Substitutions in a minibinder against a PemK/MazF family toxin

The target is a type II toxin-antitoxin system PemK/MazF family toxin.

Target sequence: MGLRSRIRPGMVLVCEFPPQDQIRTGEMTKVRPVVVVNRRMSSRPGLVNVIPISMTPPRVLAPWHVAVPATAMPAGWREKPGTRWAKCDMVATVSIERLRASTRHSRVPVSFVTPETLCAIRTALGYLFEIV

Starting minibinder sequence: GLLERLRRMDEDEIVEFAIAVMVYFADDDDDYNDDVRETFRLFDAGDKEGLARHALDVYERRVRRHNQ

The predicted pose of the binder on its target:
């Protein structure tokens, strides 16, 4: 896998979260797109922080919910029309080994959110962490 | 048929097809979790015949459910 050295903030990848029997209530357990939110951490280079992206609108909209266009999704995942939602309240630290590109070939297909969307996600995390 | 067409695709194309079917017909994100895990298991194993049959099964189940 060549993703380890190429992971960048704003990149959209598919994350295999742990199965149901290995998590506690409320933890993410599914396979789904995520957006990467940080650069490589020198203290923990095999780990990355990600935000899961969902087709399901939040039940109650909060400042940590960011609309993401379907066109930012990996191939296959963009086939249903409609807004996606980066649910920043579910930010998670994961092993890079849980991440994959879901599309063809010898090269990682590079799906990114726009710089504006990444900025909105970072602002949403600021609300979550009470620094704005 | 569809199985013969799936057998002629490369494995990445089969994965994209299966995921597109899952996502298109999904009620929500949770609807297809088991199917996508199985897709990746078969892809990682290099089991192309299993992957093609799995993709057909996903298609038939979801098209049948949609048409009911």

Every structure and effect described here is computed rather than measured, resting on a model's assessment of the predicted interface.

The first round substitutes N33->W in the binder, and the predicted effect is strongly negative. The asparagine lies against target K30 and hydrogen-bonds to the backbone of target V31. With tryptophan, the model cannot place the binder reliably, which suggests that a bulky ring does not fit this polar contact.

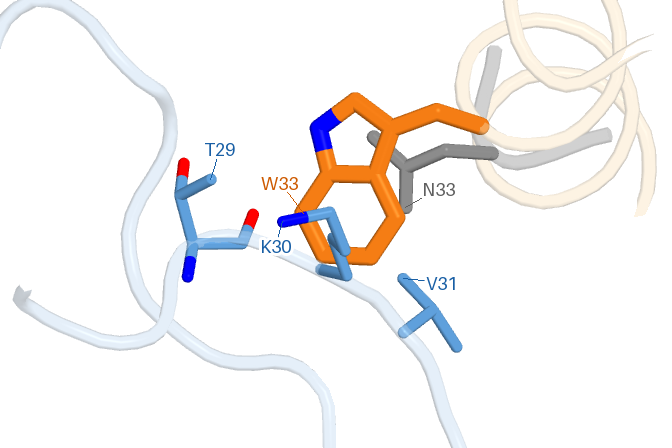
N33->W overlaid on the earlier pose, with the old side chain gray, the new one orange, and target T29, K30 and V31 blue. Only one of the repeated predictions is pictured each time, with dashes for its possible hydrogen bonds; a bond that most other predictions lack is treated as absent in the text.

R37->F/F40->K is predicted to weaken binding greatly, and no dependable pose emerges. Binder R37 hydrogen-bonds to the target backbone at F17 and T29, which a phenylalanine side chain cannot do. Binder F40 covers target V14, E16, V31 and R100, where lysine would bring charge to a partly nonpolar patch. Either change could be responsible.

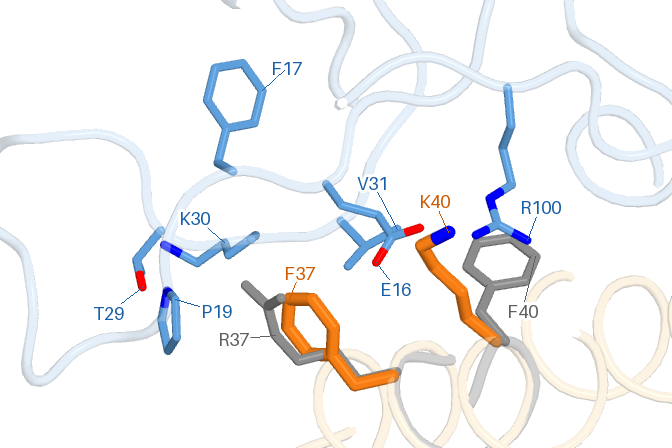
R37->F/F40->K overlaid on the earlier pose, near target E16, F17, T29, V31 and R100.

With Y24->L/N33->D, the design is more likely to bind, by the model, and becomes the running best. Leucine settles against target E79 and K80, which the tyrosine only grazed. Aspartate keeps the hydrogen bond to target V31 and puts a negative charge beside target K30, a plausible attraction. This round cannot separate the two contributions.

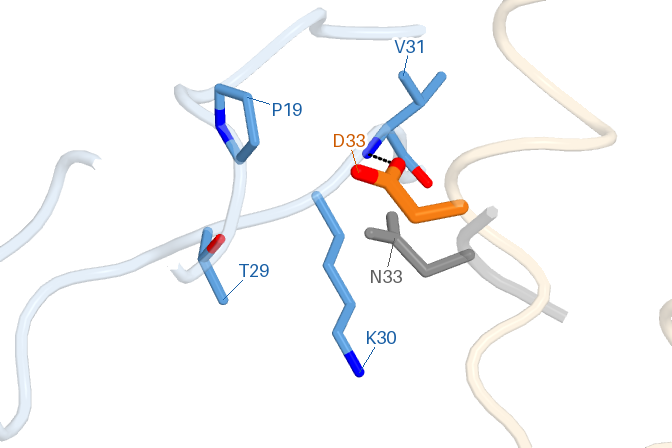
N33->D beside target P19, T29, K30 and V31.

V23->A/F43->Y/R62->Y is predicted to be harmless but no help, and is not kept. Alanine gives up most of the valine's contact with target M55, W77 and K80, while binder Y43 adds a hydrogen bond to the backbone of target R104. Binder position 62 makes no lasting contact. A loss and a gain may be cancelling.

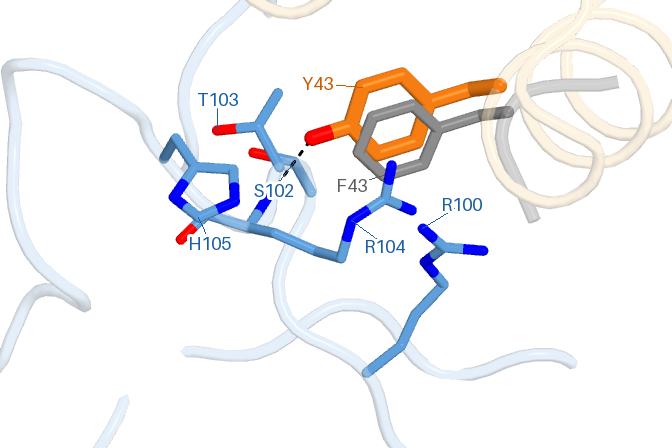
F43->Y among target R100, T103, R104 and H105.

On its own, V23->A is predicted to be harmful. Alanine only brushes target G76 and K80, and binder V36 also loses contact with target W77. Valine's branched side chain appears to fill useful space here. By inference, something offset its loss in the previous round, more probably F43->Y than the noncontacting R62->Y.

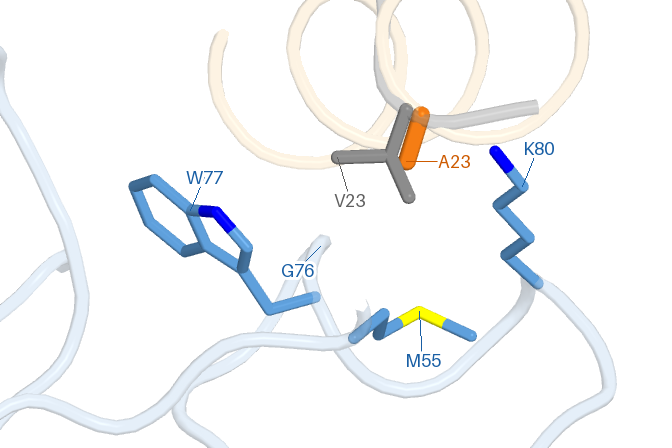
V23->A facing target M55, G76, W77 and K80.

L24->T leaves predicted binding about the same, so leucine stays. The smaller threonine draws away from target E79 and scarcely reaches K80, and binder V23 loses contact with target M55. Leucine's packing here therefore seems to contribute little.

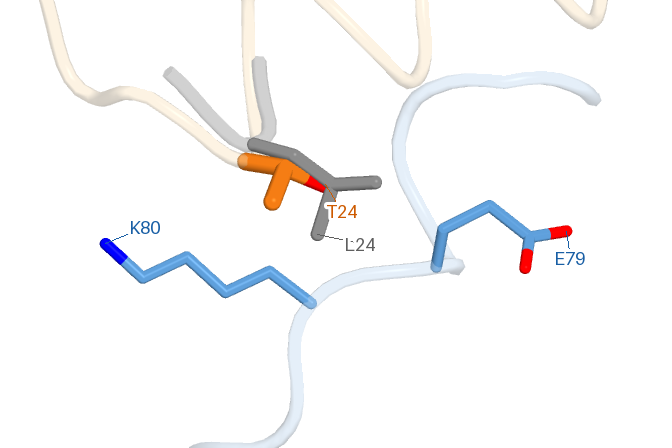
L24->T next to target E79 and K80.

For E16->T/F25->M/F43->Y the predicted effect is positive, and all three enter the running best. Threonine keeps the contact with target A75 while removing a negative charge near target E79. Tyrosine again adds a hydrogen bond to the backbone of target R104, whose salt bridge shifts from binder E11 to D44. Binder position 25 has no regular partner. Reduced repulsion and the added bond are both reasonable explanations, though neither is isolated.

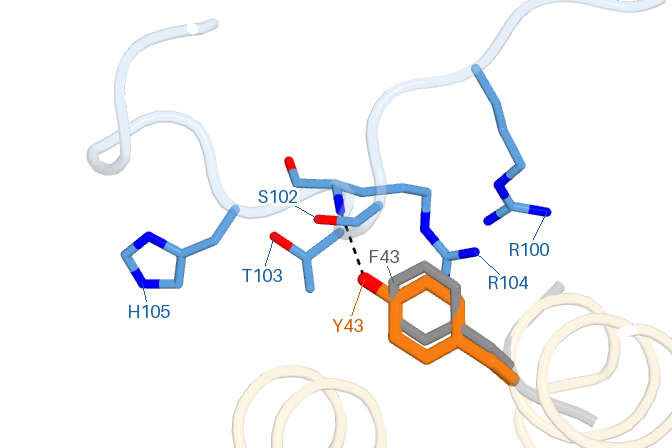
F43->Y with target R100, S102, T103 and R104.

D33->R/V36->L/Y43->R makes the design far less likely to bind, by the model, and leaves its placement uncertain. Binder R33 would put a positive charge by target K30, and R43 another by target R104. Leucine may crowd the space that binder V36 fills against target V31 and W77. The blame cannot be divided.

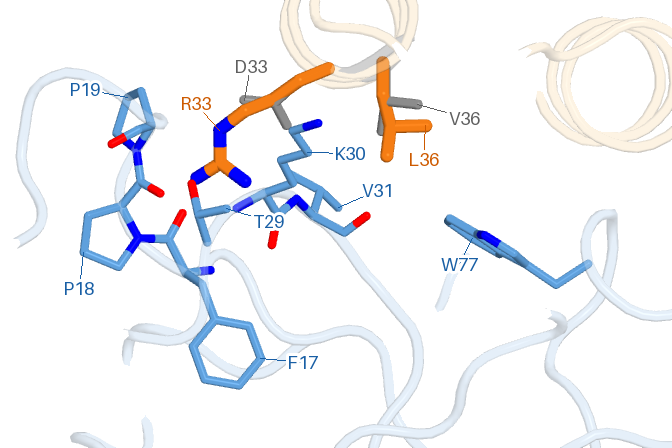
D33->R/V36->L overlaid on the earlier pose, near target K30, V31 and W77.

The next round, D29->F/R37->I, is predicted to weaken binding. Phenylalanine trades a salt bridge with target K30 for broad contact that includes target I53, M55 and W77. Isoleucine still touches target V31 but loses the hydrogen bond to the F17 backbone, and binder Y32 loses its bonds to target V31 and W77. The added packing apparently fails to repay these polar losses.

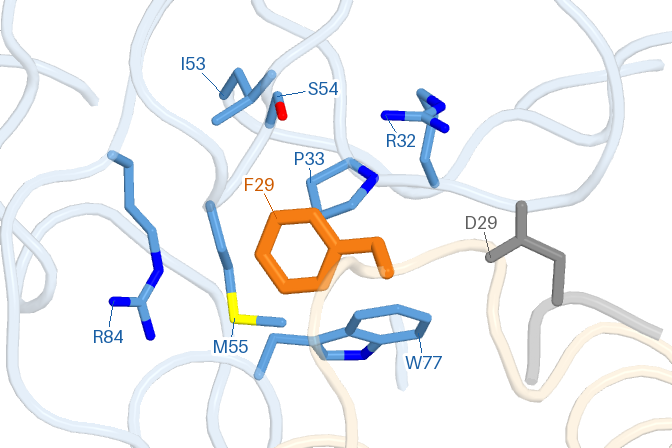
D29->F, with the old binder overlaid on the new pose, near target R32, I53, M55, W77 and R84.

D34->R is predicted to be very harmful. Neither side chain holds a consistent contact with the target, yet the binder adopts a different pose. The contacts do not explain this result.

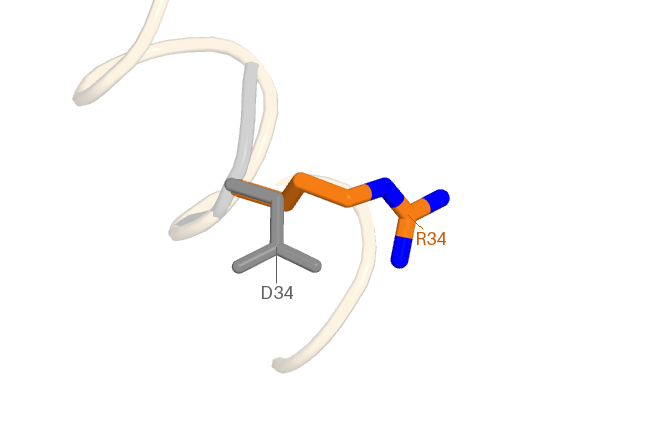
D34->R, with the old binder overlaid on the new pose and no target residue close enough to draw.

L24->Y, a return to the starting residue, is predicted to strengthen binding and joins the running best. Tyrosine now rests on target E79 and K80 and hydrogen-bonds to the E79 backbone, a bond that leucine's side chain cannot offer. This hints that N33->D drove the earlier joint gain, although the surrounding binder has changed since.

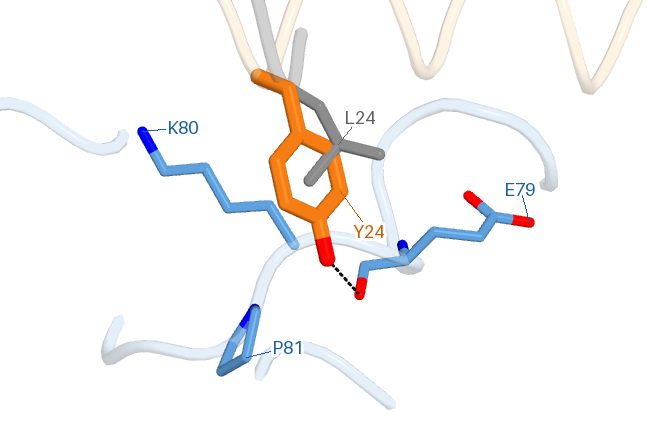
L24->Y against target E79, K80 and P81.

The predicted effect of E11->Q/I19->L/V23->W is sharply negative. Glutamine forfeits a salt bridge that binder E11 makes with target R104 in the running best, while leucine retains the contacts with target G76 and W77. Tryptophan touches target K80 but not W77, and binder Y24 and Y32 lose hydrogen bonds to the target backbone. The large ring may displace its neighbours, but it is not tested alone.

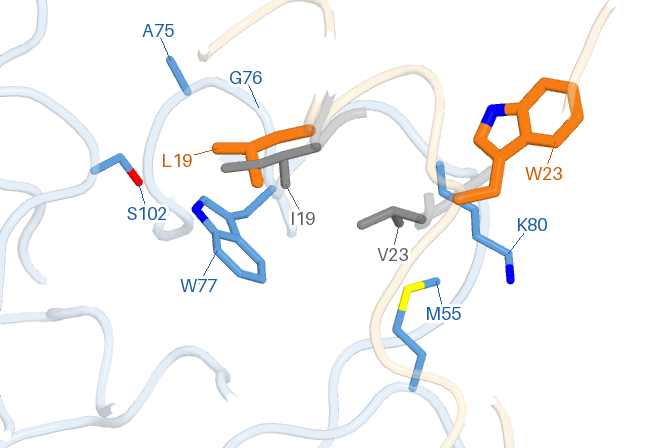
I19->L/V23->W near target M55, G76, W77 and K80.

E13->F/A20->V/R37->I is predicted to weaken binding severely. Binder position 13 stays out of contact, and valine adds target G76 to the alanine's contact with E79. Isoleucine again loses the arginine's hold on target F17 and P19, and binder Y32 again loses its bond to target V31. The recurrence points toward R37->I, although crowding by valine may contribute.

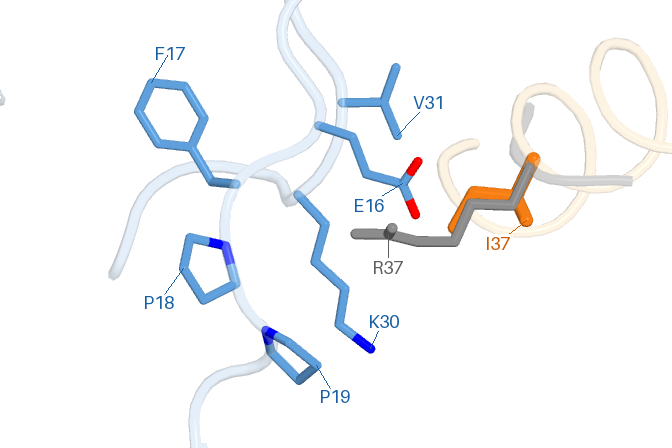
R37->I beside target F17, P18, P19 and V31.

After D12->S/E13->D/Y32->W, the design is less likely to bind, by the model. Serine keeps target T103 but loses both packing and a hydrogen bond at target H105. Tryptophan leans on target W77 without the tyrosine's bonds to that residue and V31. Since binder position 13 remains unengaged, the missing hydrogen bonds are the likelier cause.

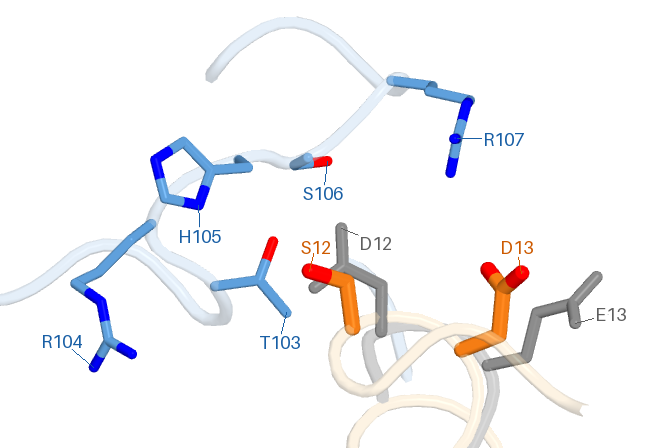
D12->S/E13->D near target T103, R104 and H105.

R8->A/R62->Y has an essentially neutral predicted effect and is not carried forward. Neither binder position engages the target consistently, before or after. Elsewhere, binder D29 gains hydrogen bonds to target S54 and M55 while binder Y32 loses one to target V31, with no evident net consequence.

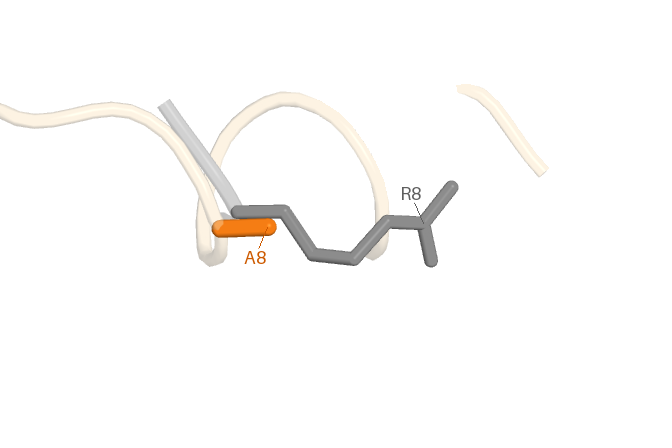
R8->A, with no target residue near enough to draw.

Y24->R/A26->P is predicted to be harmful. Arginine might seem a good partner for target E79, but it forms no salt bridge and surrenders the tyrosine's packing and hydrogen bond. Both new residues merely skim target K80. Repulsion between arginine and that lysine, or proline's constraint on the binder loop, could add to the cost.

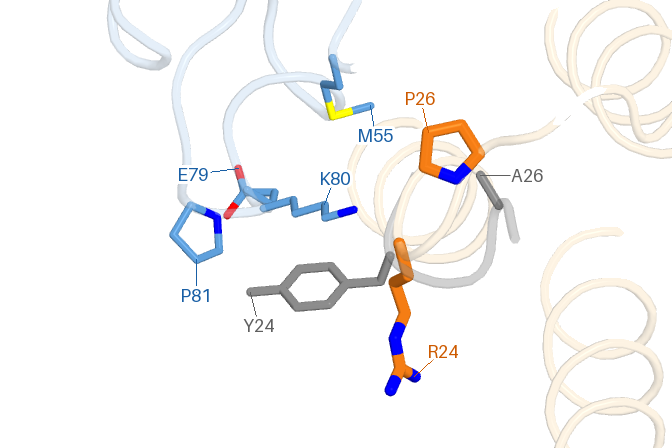
Y24->R/A26->P near target M55, E79, K80 and P81.

V58->I is predicted to be harmless, and the running best stands. This conservative substitution lies in the binder's fourth helix, where neither residue keeps contact with the target.

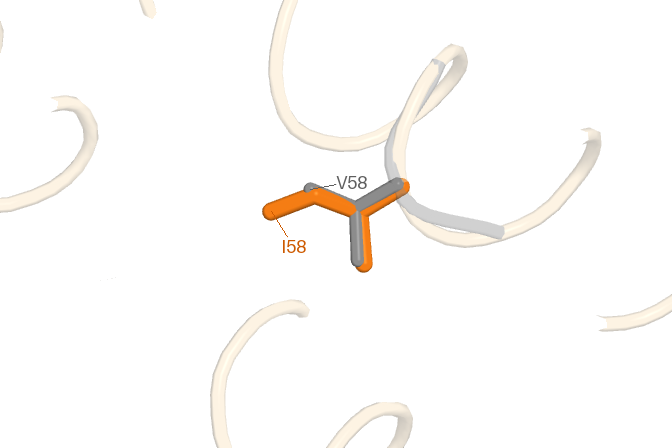
V58->I, with no target residue within drawing distance.

With D12->Y/V15->L/T16->L, the predicted effect is strongly negative. Tyrosine reaches target V108 but drops the hydrogen bond to the H105 backbone. Binder L15 loses the valine's seat on target T103, while L16 still meets target A75. Binder Y24 also loses its bond to target E79, so the larger side chains may together shift the second helix.

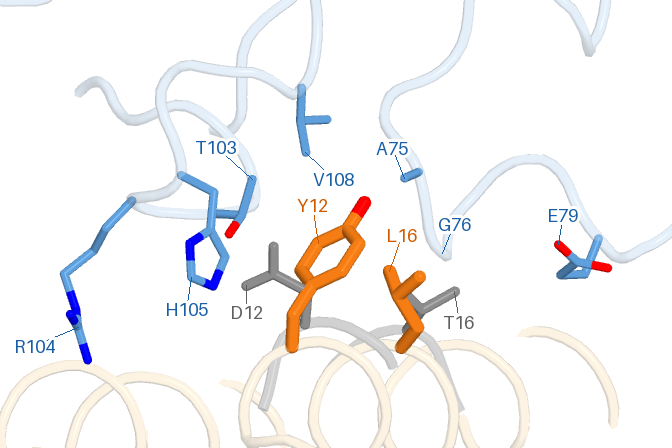
D12->Y/T16->L near target A75, T103, H105 and V108.

The best design overall comes from the L24->Y round. It differs from the start by E16->T/F25->M/N33->D/F43->Y and is far more likely to bind, by the model, with a confidently predicted interface.

Final sequence: GLLERLRRMDEDEIVTFAIAVMVYMADDDDDYDDDVRETFRLYDAGDKEGLARHALDVYERRVRRHNQ

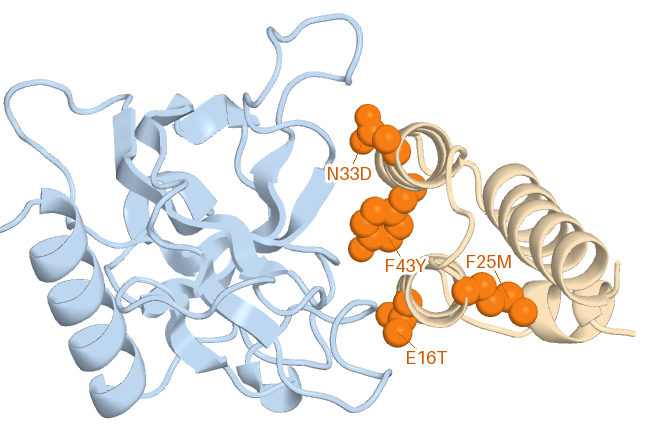
The final complex, with the target pale blue, the binder pale orange, and side chains that differ from the start as orange spheres.

The predictions favor a binder whose second and third helices combine moderately sized nonpolar residues with hydrogen bonds to the target's backbone. Binder I19, V23, V36 and F40 surround target W77, and valine suits position 23 better than alanine. Binder D12, Y24, R37 and Y43 bond to the target backbone at H105, E79, F17 and R104 respectively, while Y32 and D33 both reach it at V31. The favored charges are complementary: acids at binder positions 11, 33 and 44 near target R104, K30 and R100, and a small neutral residue at 16 near target E79. Many of these preferences are inferred from combined substitutions.

The predictions disfavor bulky residues at binder position 33, arginine at 34, and combinations that enlarge the second helix's contact face, replace R37 with a nonpolar residue, or bring positive charge toward the target's lysines and arginines. Extra packing is not expected to make up for lost hydrogen bonds to this target's backbone.